Engineer: The target is an aminoacyl-tRNA synthetase class I anticodon-binding domain-containing protein from Pseudomonadota, possibly just one domain: MVLSCDSLFADKINYDEASAGKFLKNEIISPLEDVVDSLRESDWNQESISEALKSVCEKHEIGFGKIGQPIRIAVTGGTQSPSIDQTLILLDQETVVDRIDAAIEYIKENSNEET

The starting antibody Fv, with heavy (HC) and light (LC) chains numbered sequentially, is: VH: QVQLQESGPGLVKPSETLSLTCTVSGGSSSSSTRNWGWIRQPPGKGLEWIGSIYKDGITVYNPSLKSRVTISVDTSKNQFSLKMNSMTAADTAVYYCARVRVRKSYNNGLPYLAYFDYWGQGTLVTVSS VL: QSALTQPPSVSGAPGQRVAISCTGSSADFGAGNEVHWYQQLPRTAPKLLIYGNSRRASGVPDRFSGSQSGTSASLVITGLQPEDEADYFCQSFLISTGVVVFGTGTKVTVL

Predicted structure:
Amino acid sequence: MVLSCDSLFADKINYDEASAGKFLKNEIISPLEDVVDSLRESDWNQESISEALKSVCEKHEIGFGKIGQPIRIAVTGGTQSPSIDQTLILLDQETVVDRIDAAIEYIKENSNEET
Amino acid sequence: QVQLQESGPGLVKPSETLSLTCTVSGGSSSSSTRNWGWIRQPPGKGLEWIGSIYKDGITVYNPSLKSRVTISVDTSKNQFSLKMNSMTAADTAVYYCARVRVRKSYNNGLPYLAYFDYWGQGTLVTVSS
Amino acid sequence: QSALTQPPSVSGAPGQRVAISCTGSSADFGAGNEVHWYQQLPRTAPKLLIYGNSRRASGVPDRFSGSQSGTSASLVITGLQPEDEADYFCQSFLISTGVVVFGTGTKVTVL
């Protein structure tokens, strides 16, 4: 699997609309906020990242696939990449945190929370 | 782990300009820190936000201080600074630098949420003749 | 710029529950203007405690909780401990102007 050059260097990630519509939903906001909190405090290596993500899944009683695709979309714009921990280590910690935060804001802004 | 350390004079004469520097250290050498703030606290009193500088170079200042405050960044030295003109005794305070964590609107990229997730230890600045 | 209003002090015995209010205008609270809380132990710098109305910062015990409704926010400490004696400040960020507003501060005394 090869990440697109644009996703590796972009400040803002353009999401695949079909993937975002499927996976970037309101129910994933709280798990993603915990992911951000955990990754900000994590050592930046594959083992620590994987453990942080597993901890969030245990806390929320969800399977890893429930956060994996939203995170992949947040970081790359799509659903095709190596394993999450391998994908995230290619970027610096602050970039990963910022892209997940942006996905959370995307969900909030595209939610019909008020009419 | 990121560390913030304020430096500058502890004593400033009335009407002179305060100049403080905050040095950012720690964390990965490949990490950049992007949004910064200055907050002060007069002895025995509450917190007063002075201003913030964002990654894109936009500064926002407390409206009551705006006319005499400048915040700037020197990325080559991993520092940011505060300059405050026309100091008076009322400006005696502990001055803190802090990292601002922001969330930005996905659609327009503007800060939507901002808070201070990491603080320096503070430096007392006394304004006295 | 006006401050958010907090009670000047609250007190409780160890093990008790205390609540700290933070009150502002509708401009200070509303969609997108969330409240954050800081703990300042004696002679130390402030430390982030709660952000986004209710999310605890790393390492903050679950006896600290926050909420926001209307023009008011609340920080609650359950199971009060002697080390919780500190000053507590709320803070908002005004989306329309980018201005940061702190609360007036509350001293928590543990009896």
């Amino acid at each position: 699997m090869v990440l697109s050059c644009d996703s590796l260097f972009a400040d803002k990630i353009n999401y695949d609309e079909a993937s975002a519509g499927k996976f970037l939903k309101n129910e994933i906001i709280s798990p993603l906020e915990d992911v951000v909190d955990s990754l900000r405090e994590s050592d930046w290596n594959q083992e620590s990242i994987s453990e942080a993500l597993k901890s969030v899944c245990e806390k929320h009683e969800i399977g890893f696939g429930k956060i994996g695709q939203p995170i992949r979309i947040a970081v790359t714009g799509g659903t095709q990449s190596p394993s999450i921990d391998q994908t995230l280590i290619l970027l610096d910690q602050e970039t990963v945190v910022d892209r997940i935060d942006a996905a959370i804001e995307y969900i909030k802004e595209n939610s019909n929370e008020e009419t | 782990q990121v560390q913030l350390q304020e430096s500058g004079p502890g004593l400033v004469k009335p009407s002179e300009t305060l100049s403080l520097t905050c040095t950012v250290s720690g964390g990965s050498s490949s990490s950049s820190t992007r949004n910064w703030g200055w907050i002060r606290q007069p002895p025995g009193k509450g917190l007063e936000w002075i201003g913030s500088i964002y990654k894109d170079g936009i500064t926002v200042y407390n409206p009551s201080l705006k006319s005499r405050v400048t915040i700037s960044v020197d990325t080559s030295k991993n520092q940011f600074s505060l300059k405050m003109n026309s100091m008076t005794a009322a400006d005696t305070a502990v001055y803190y630098c802090a990292r601002v964590r922001v969330r930005k609107s996905y659609n327009n990229g503007l800060p939507y949420l901002a808070y201070f997730d990491y603080w320096g230890q503070g430096t007392l600045v006394t304004v006295s003749s | 710029q006006s401050a958010l209003t907090q009670p000047p002090s609250v007190s409780g015995a160890p093990g008790q529950r205390v609540a700290i209010s933070c009150t502002g205008s509708s401009a200070d609270f509303g969609a997108g203007n969330e409240v954050h809380w800081y703990q300042q132990l004696p002679r130390t710098a402030p430390k982030l405690l709660i952000y986004g109305n209710s999310r605890r910062a790393s390492g903050v015990p679950d006896r600290f909780s926050g909420s926001q409704s209307g023009t008011s926010a609340s920080l609650v400490i359950t199971g009060l401990q002697p080390e919780d004696e500190a000053d507590y400040f709320c803070q908002s960020f005004l989306i329309s102007t980018g201005v940061v507003v702190f609360g007036t501060g509350t001293k928590v005394t543990v009896l």

Where is the site?

Analyst: It is mostly helical and acidic, covering target residues from Ser30 to Arg40 and Glu94 to Glu113, plus the loop from Lys12 to Tyr15. All structures and binding verdicts here are predictions from modeled interfaces, not measurements.

Engineer: What does HC K104L do?

Analyst: It is predicted to bind far worse. This CDR-H3 lysine only grazes target Glu105, and the leucine design has no reliable pose. So faint a contact does not explain the loss.

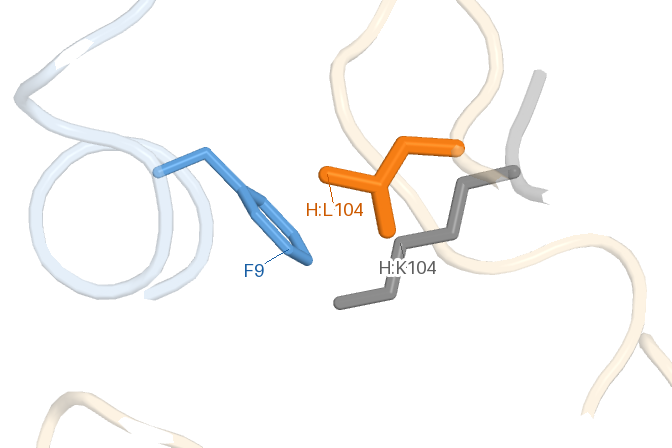
HC K104L is shown near target Phe9, with the old side chain gray, the new one orange and target residues blue. Only one of the repeated predictions is pictured each time, with dashes for its possible hydrogen bonds; the description keeps to bonds found in a majority of the models.

Engineer: What about HC Y106N?

Analyst: That is a large predicted loss. HC Tyr106, in CDR-H3, packs against target Lys12, Tyr15 and Tyr106 and hydrogen-bonds to the Ile13 backbone, while its own backbone bonds to target Glu109. The variant cannot be placed confidently; asparagine is probably too small to replace the ring.

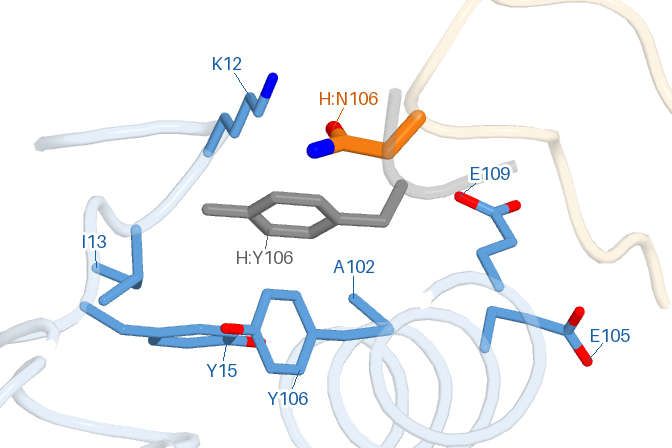
HC Y106N is overlaid on the reference pose near target Lys12, Tyr15 and Tyr106.

Engineer: And HC Y106E?

Analyst: It is far inferior by the score, with an uncertain pose. Glutamate also gives up the aromatic packing, and its charge may be unwelcome near the target's glutamates.

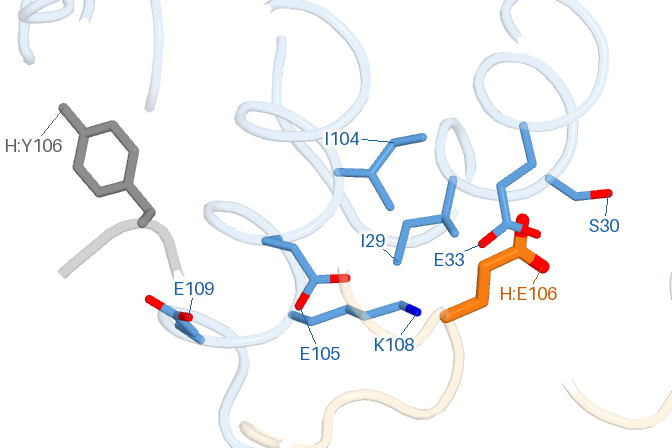
HC Y106E is overlaid on the reference pose, with target Glu33, Glu105 and Glu109 drawn.

Engineer: How does HC R103S + LC R56K fare?

Analyst: The pair is predicted to destabilize the complex greatly, and no dependable pose emerges. HC Arg103, in CDR-H3, forms salt bridges with target Glu33, Asp101 and Glu105, which serine cannot reproduce. LC Arg56, in CDR-L2, has no persistent contact. That makes the HC mutation the likelier cause, though neither is tested alone.

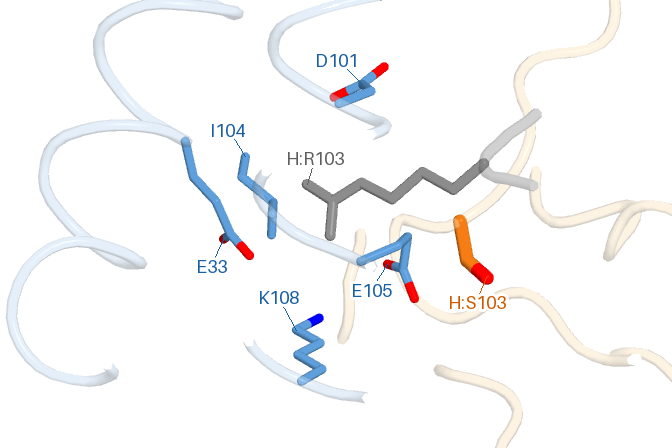
HC R103S is overlaid on the reference pose near target Glu33, Asp101 and Glu105.

Engineer: What happens with HC T33S + Y106L?

Analyst: It is a much poorer predicted binder, with its placement unresolved. HC Thr33, in CDR-H1, merely brushes target Glu94. Leucine at HC 106 is hydrophobic but lacks tyrosine's flat ring and hydroxyl, which may matter, although the mutations cannot be separated.

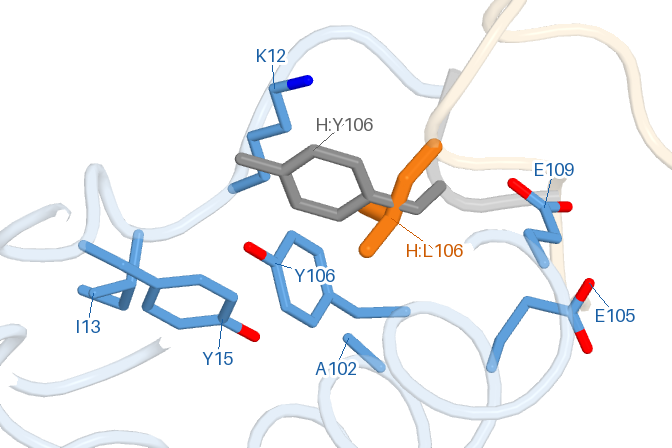
HC Y106L is shown with target Lys12, Ile13, Tyr15 and Tyr106.

Engineer: And HC S105H?

Analyst: The prediction is worse binding. HC Ser105, in CDR-H3, hydrogen-bonds to target Glu109. The histidine design yields no trustworthy pose; a bulky ring may not fit where the small hydroxyl does.

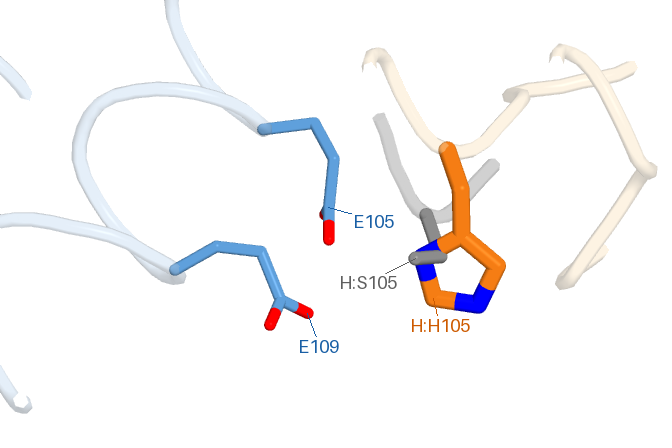
HC S105H is shown with target Glu105 and Glu109.

Engineer: What about HC K55I + Y106F?

Analyst: It is inferior by the score, and its pose is doubtful. HC Lys55, in CDR-H2, lightly touches target Asp11. Phenylalanine keeps the ring at HC 106 but cannot hydrogen-bond to the target Ile13 backbone. Either the missing charge or the missing hydroxyl could be responsible.

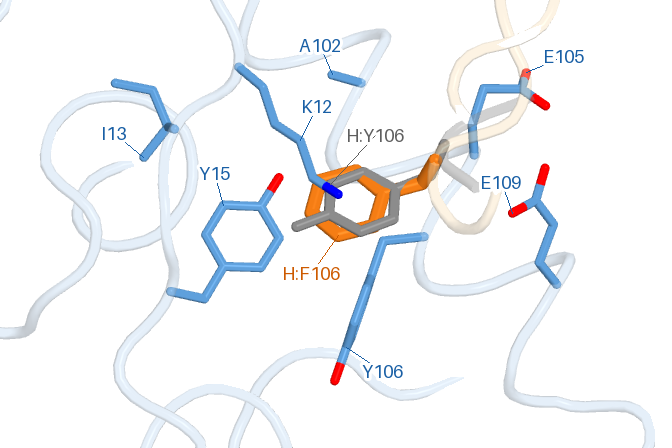
HC Y106F is shown with target Lys12, Ile13, Tyr15 and Tyr106.

Engineer: What does HC D117N do?

Analyst: It brings a large predicted loss. HC Asp117, in CDR-H3, forms a salt bridge with target Arg40. Asparagine is similar in shape but neutral, and the design finds no convincing pose, suggesting that the charge matters.

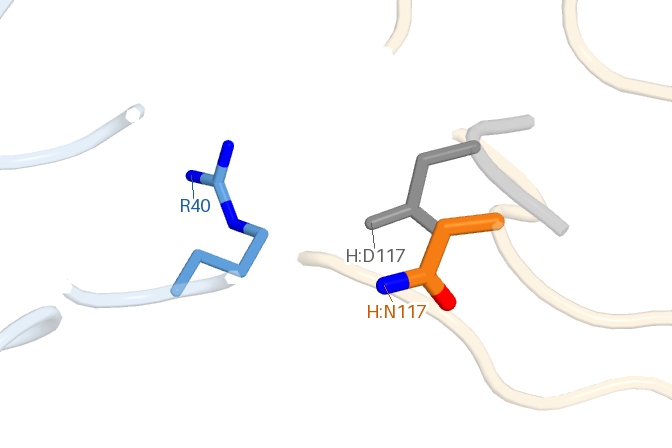
HC D117N is shown with target Arg40.

Engineer: How does HC R101Y + N108T fare?

Analyst: This CDR-H3 pair is predicted to stabilize the complex and becomes the reference. HC Arg101 bridges to target Asp37 and Asp101 but lies against the like-charged Arg40. Tyrosine packs against Arg40 and Val97 and hydrogen-bonds to Asp101, plausibly relieving repulsion.

HC Asn108 has no lasting contact, and threonine just skims target Phe9. Elsewhere, HC Ser28 and Tyr115 gain hydrogen bonds to target Gln93 and Arg40, respectively, and HC Tyr106 packs against target Ala102. The credit belongs to the two mutations jointly.

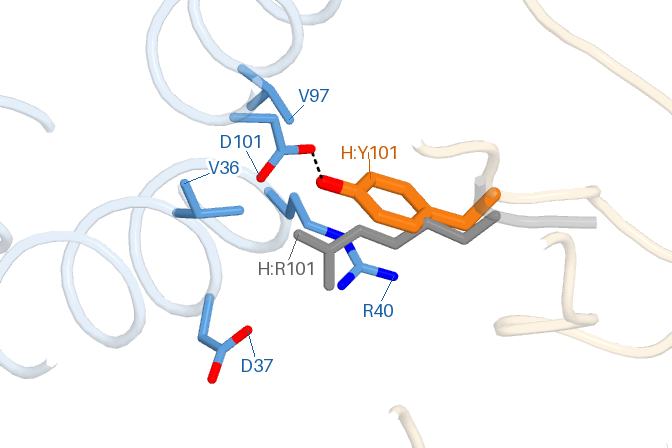
HC R101Y is shown with target Asp37, Arg40, Val97 and Asp101.

Engineer: And HC Y101F on that reference?

Analyst: It is predicted to bind worse. Phenylalanine still rests against target Arg40 but loses the Asp101 hydrogen bond and the Val97 packing. The hydroxyl probably both supplies a bond and positions the ring.

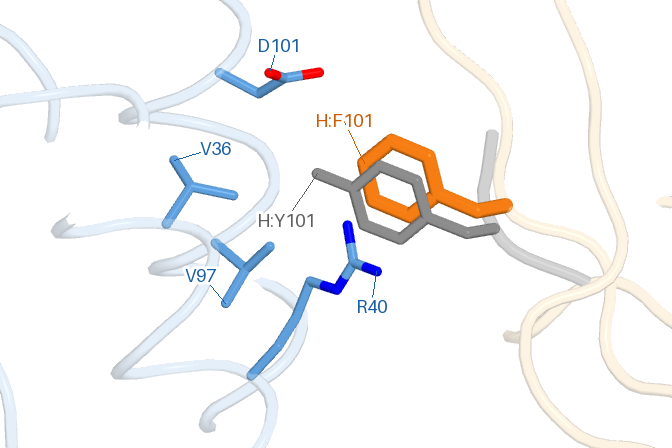
HC Y101F is shown with target Arg40, Val97 and Asp101.

Engineer: What about HC D117E?

Analyst: That is a poorer predicted binder. The salt bridge to target Arg40 survives, but the HC Ser28 bond to target Gln93 disappears, and HC Leu110 now meets target Leu3. The longer side chain may shift the fit, so charge alone seems insufficient.

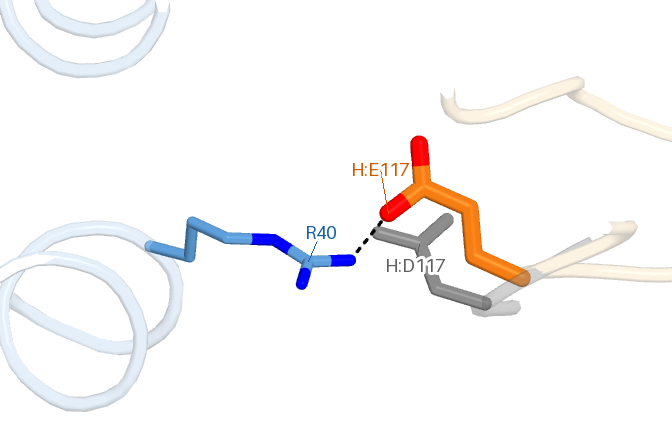
HC D117E is shown with target Arg40.

Engineer: What happens with HC Y54F?

Analyst: It is superior by the score and is carried forward. Neither ring at this CDR-H2 position steadily contacts the target. HC Arg103 gains packing against target Glu105 while HC Ser28 loses its bond, but the contacts do not really explain the result.

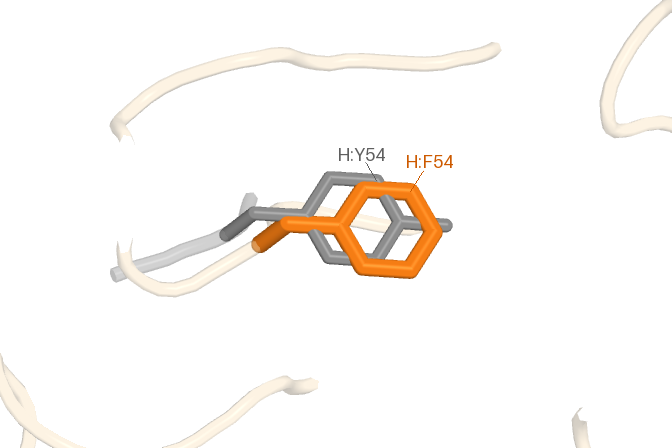
HC Y54F is shown with no target residue close enough to draw.

Engineer: And HC R34Y + G109F?

Analyst: Predicted binding is far worse. In CDR-H1, tyrosine keeps the packing of HC Arg34 against target Glu94 but loses the salt bridge. In CDR-H3, phenylalanine reaches target Lys12, where glycine has no regular contact. The lost charge or reduced loop flexibility could outweigh that addition; the pairing leaves this open.

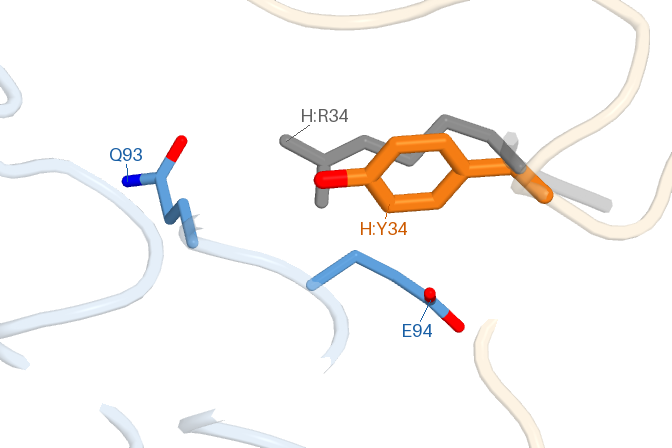
HC R34Y is shown with target Gln93 and Glu94.

Engineer: What does HC Y112T do?

Analyst: It gives a predicted gain and becomes the reference. Like the tyrosine, this CDR-H3 threonine packs against and hydrogen-bonds to target Glu105. Its smaller size may let neighbors settle closer: LC Glu34 gains a salt bridge with target Lys108, and HC Arg103 packs against target Ile104. HC Tyr106 loses packing against target Glu105 but gains a bond to the Tyr15 backbone.

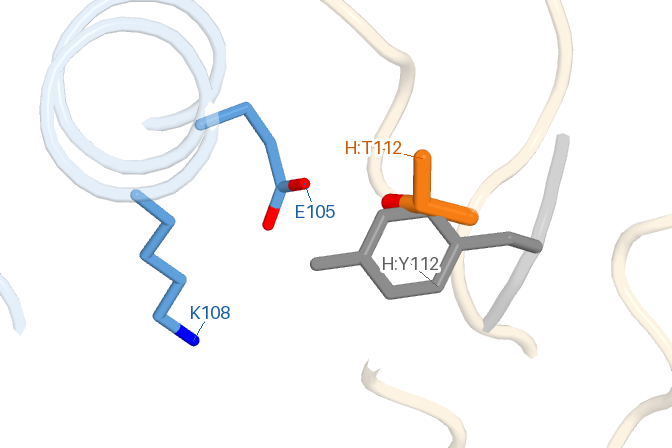
HC Y112T is shown with target Glu105 and Lys108.

Engineer: What about HC K104L on this reference?

Analyst: It is about level by the score, so the reference stays. Lysine grazes target Ala102 and Glu105, whereas leucine packs against Leu8. HC Asp56 gains contacts with target Ser7 and Leu8, but HC Tyr106 loses its bond to the target Tyr15 backbone, perhaps offsetting them. Given the earlier large loss, this mutation's effect appears to depend on its background.

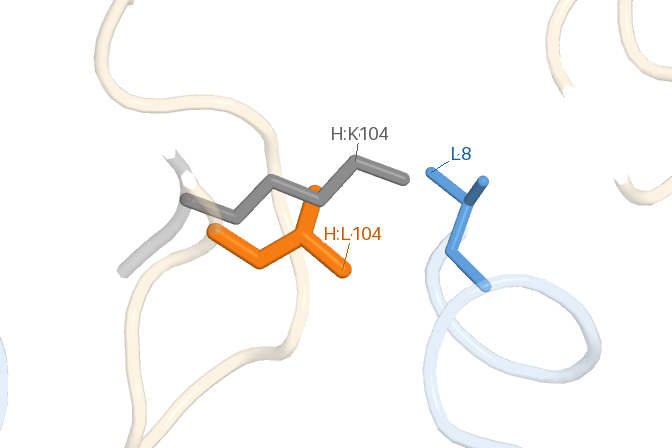
HC K104L is shown with target Leu8.

Engineer: And HC S105E + Y118F?

Analyst: It is predicted to destabilize the complex severely, leaving no credible pose. Glutamate replaces the serine that bonds to target Glu109, likely setting two negative charges together. HC Tyr118, also in CDR-H3, has no sustained contact, though its mutation may contribute.

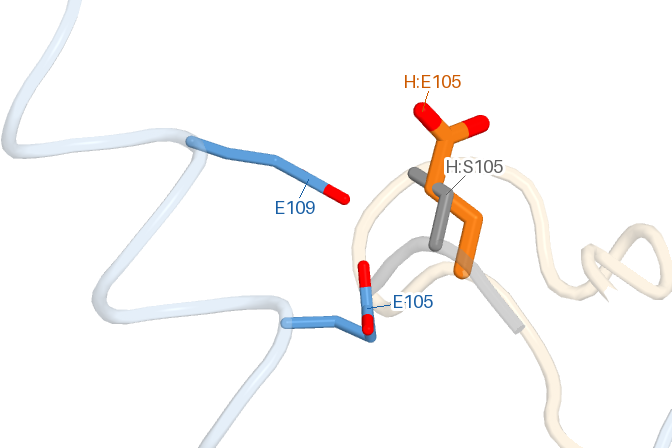
HC S105E is shown with target Glu105 and Glu109.

Engineer: Which design is best overall?

Analyst: HC Y54F + R101Y + N108T + Y112T is predicted to bind far better than the start, with moderate confidence in its interface: VH: QVQLQESGPGLVKPSETLSLTCTVSGGSSSSSTRNWGWIRQPPGKGLEWIGSIFKDGITVYNPSLKSRVTISVDTSKNQFSLKMNSMTAADTAVYYCARVYVRKSYNTGLPTLAYFDYWGQGTLVTVSS VL: QSALTQPPSVSGAPGQRVAISCTGSSADFGAGNEVHWYQQLPRTAPKLLIYGNSRRASGVPDRFSGSQSGTSASLVITGLQPEDEADYFCQSFLISTGVVVFGTGTKVTVL

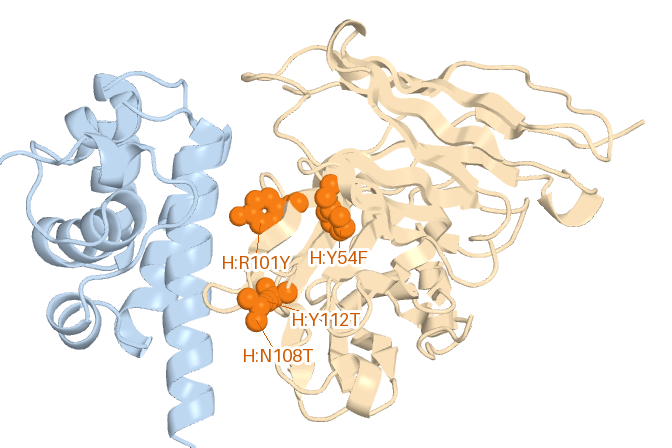
The final complex shows the target pale blue, the binder pale orange and the changed side chains as orange spheres.

Engineer: What does this target want from a binder?

Analyst: The predictions favor positive charges facing its acidic patches: HC Arg103 at target Glu33, Asp101 and Glu105, HC Arg34 and Lys55 at Glu94, and LC Arg55 at Asp34 and Asp37. Target Arg40 suits the short, acidic HC Asp117 and tyrosines at HC 101 and 115, while target Lys108 pairs with LC Glu34.

They also favor tyrosine at HC 106 against the target's Lys12 to Tyr15 loop, and compact polar residues at HC 105, 107 and 112 along target Glu105 and Glu109. Phenylalanine is preferred to tyrosine at HC 54, for unclear reasons.

The predictions argue against removing the hydroxyl at HC 101, replacing the ring at HC 106, adding bulk or negative charge at HC 105, and neutralizing or lengthening HC Asp117.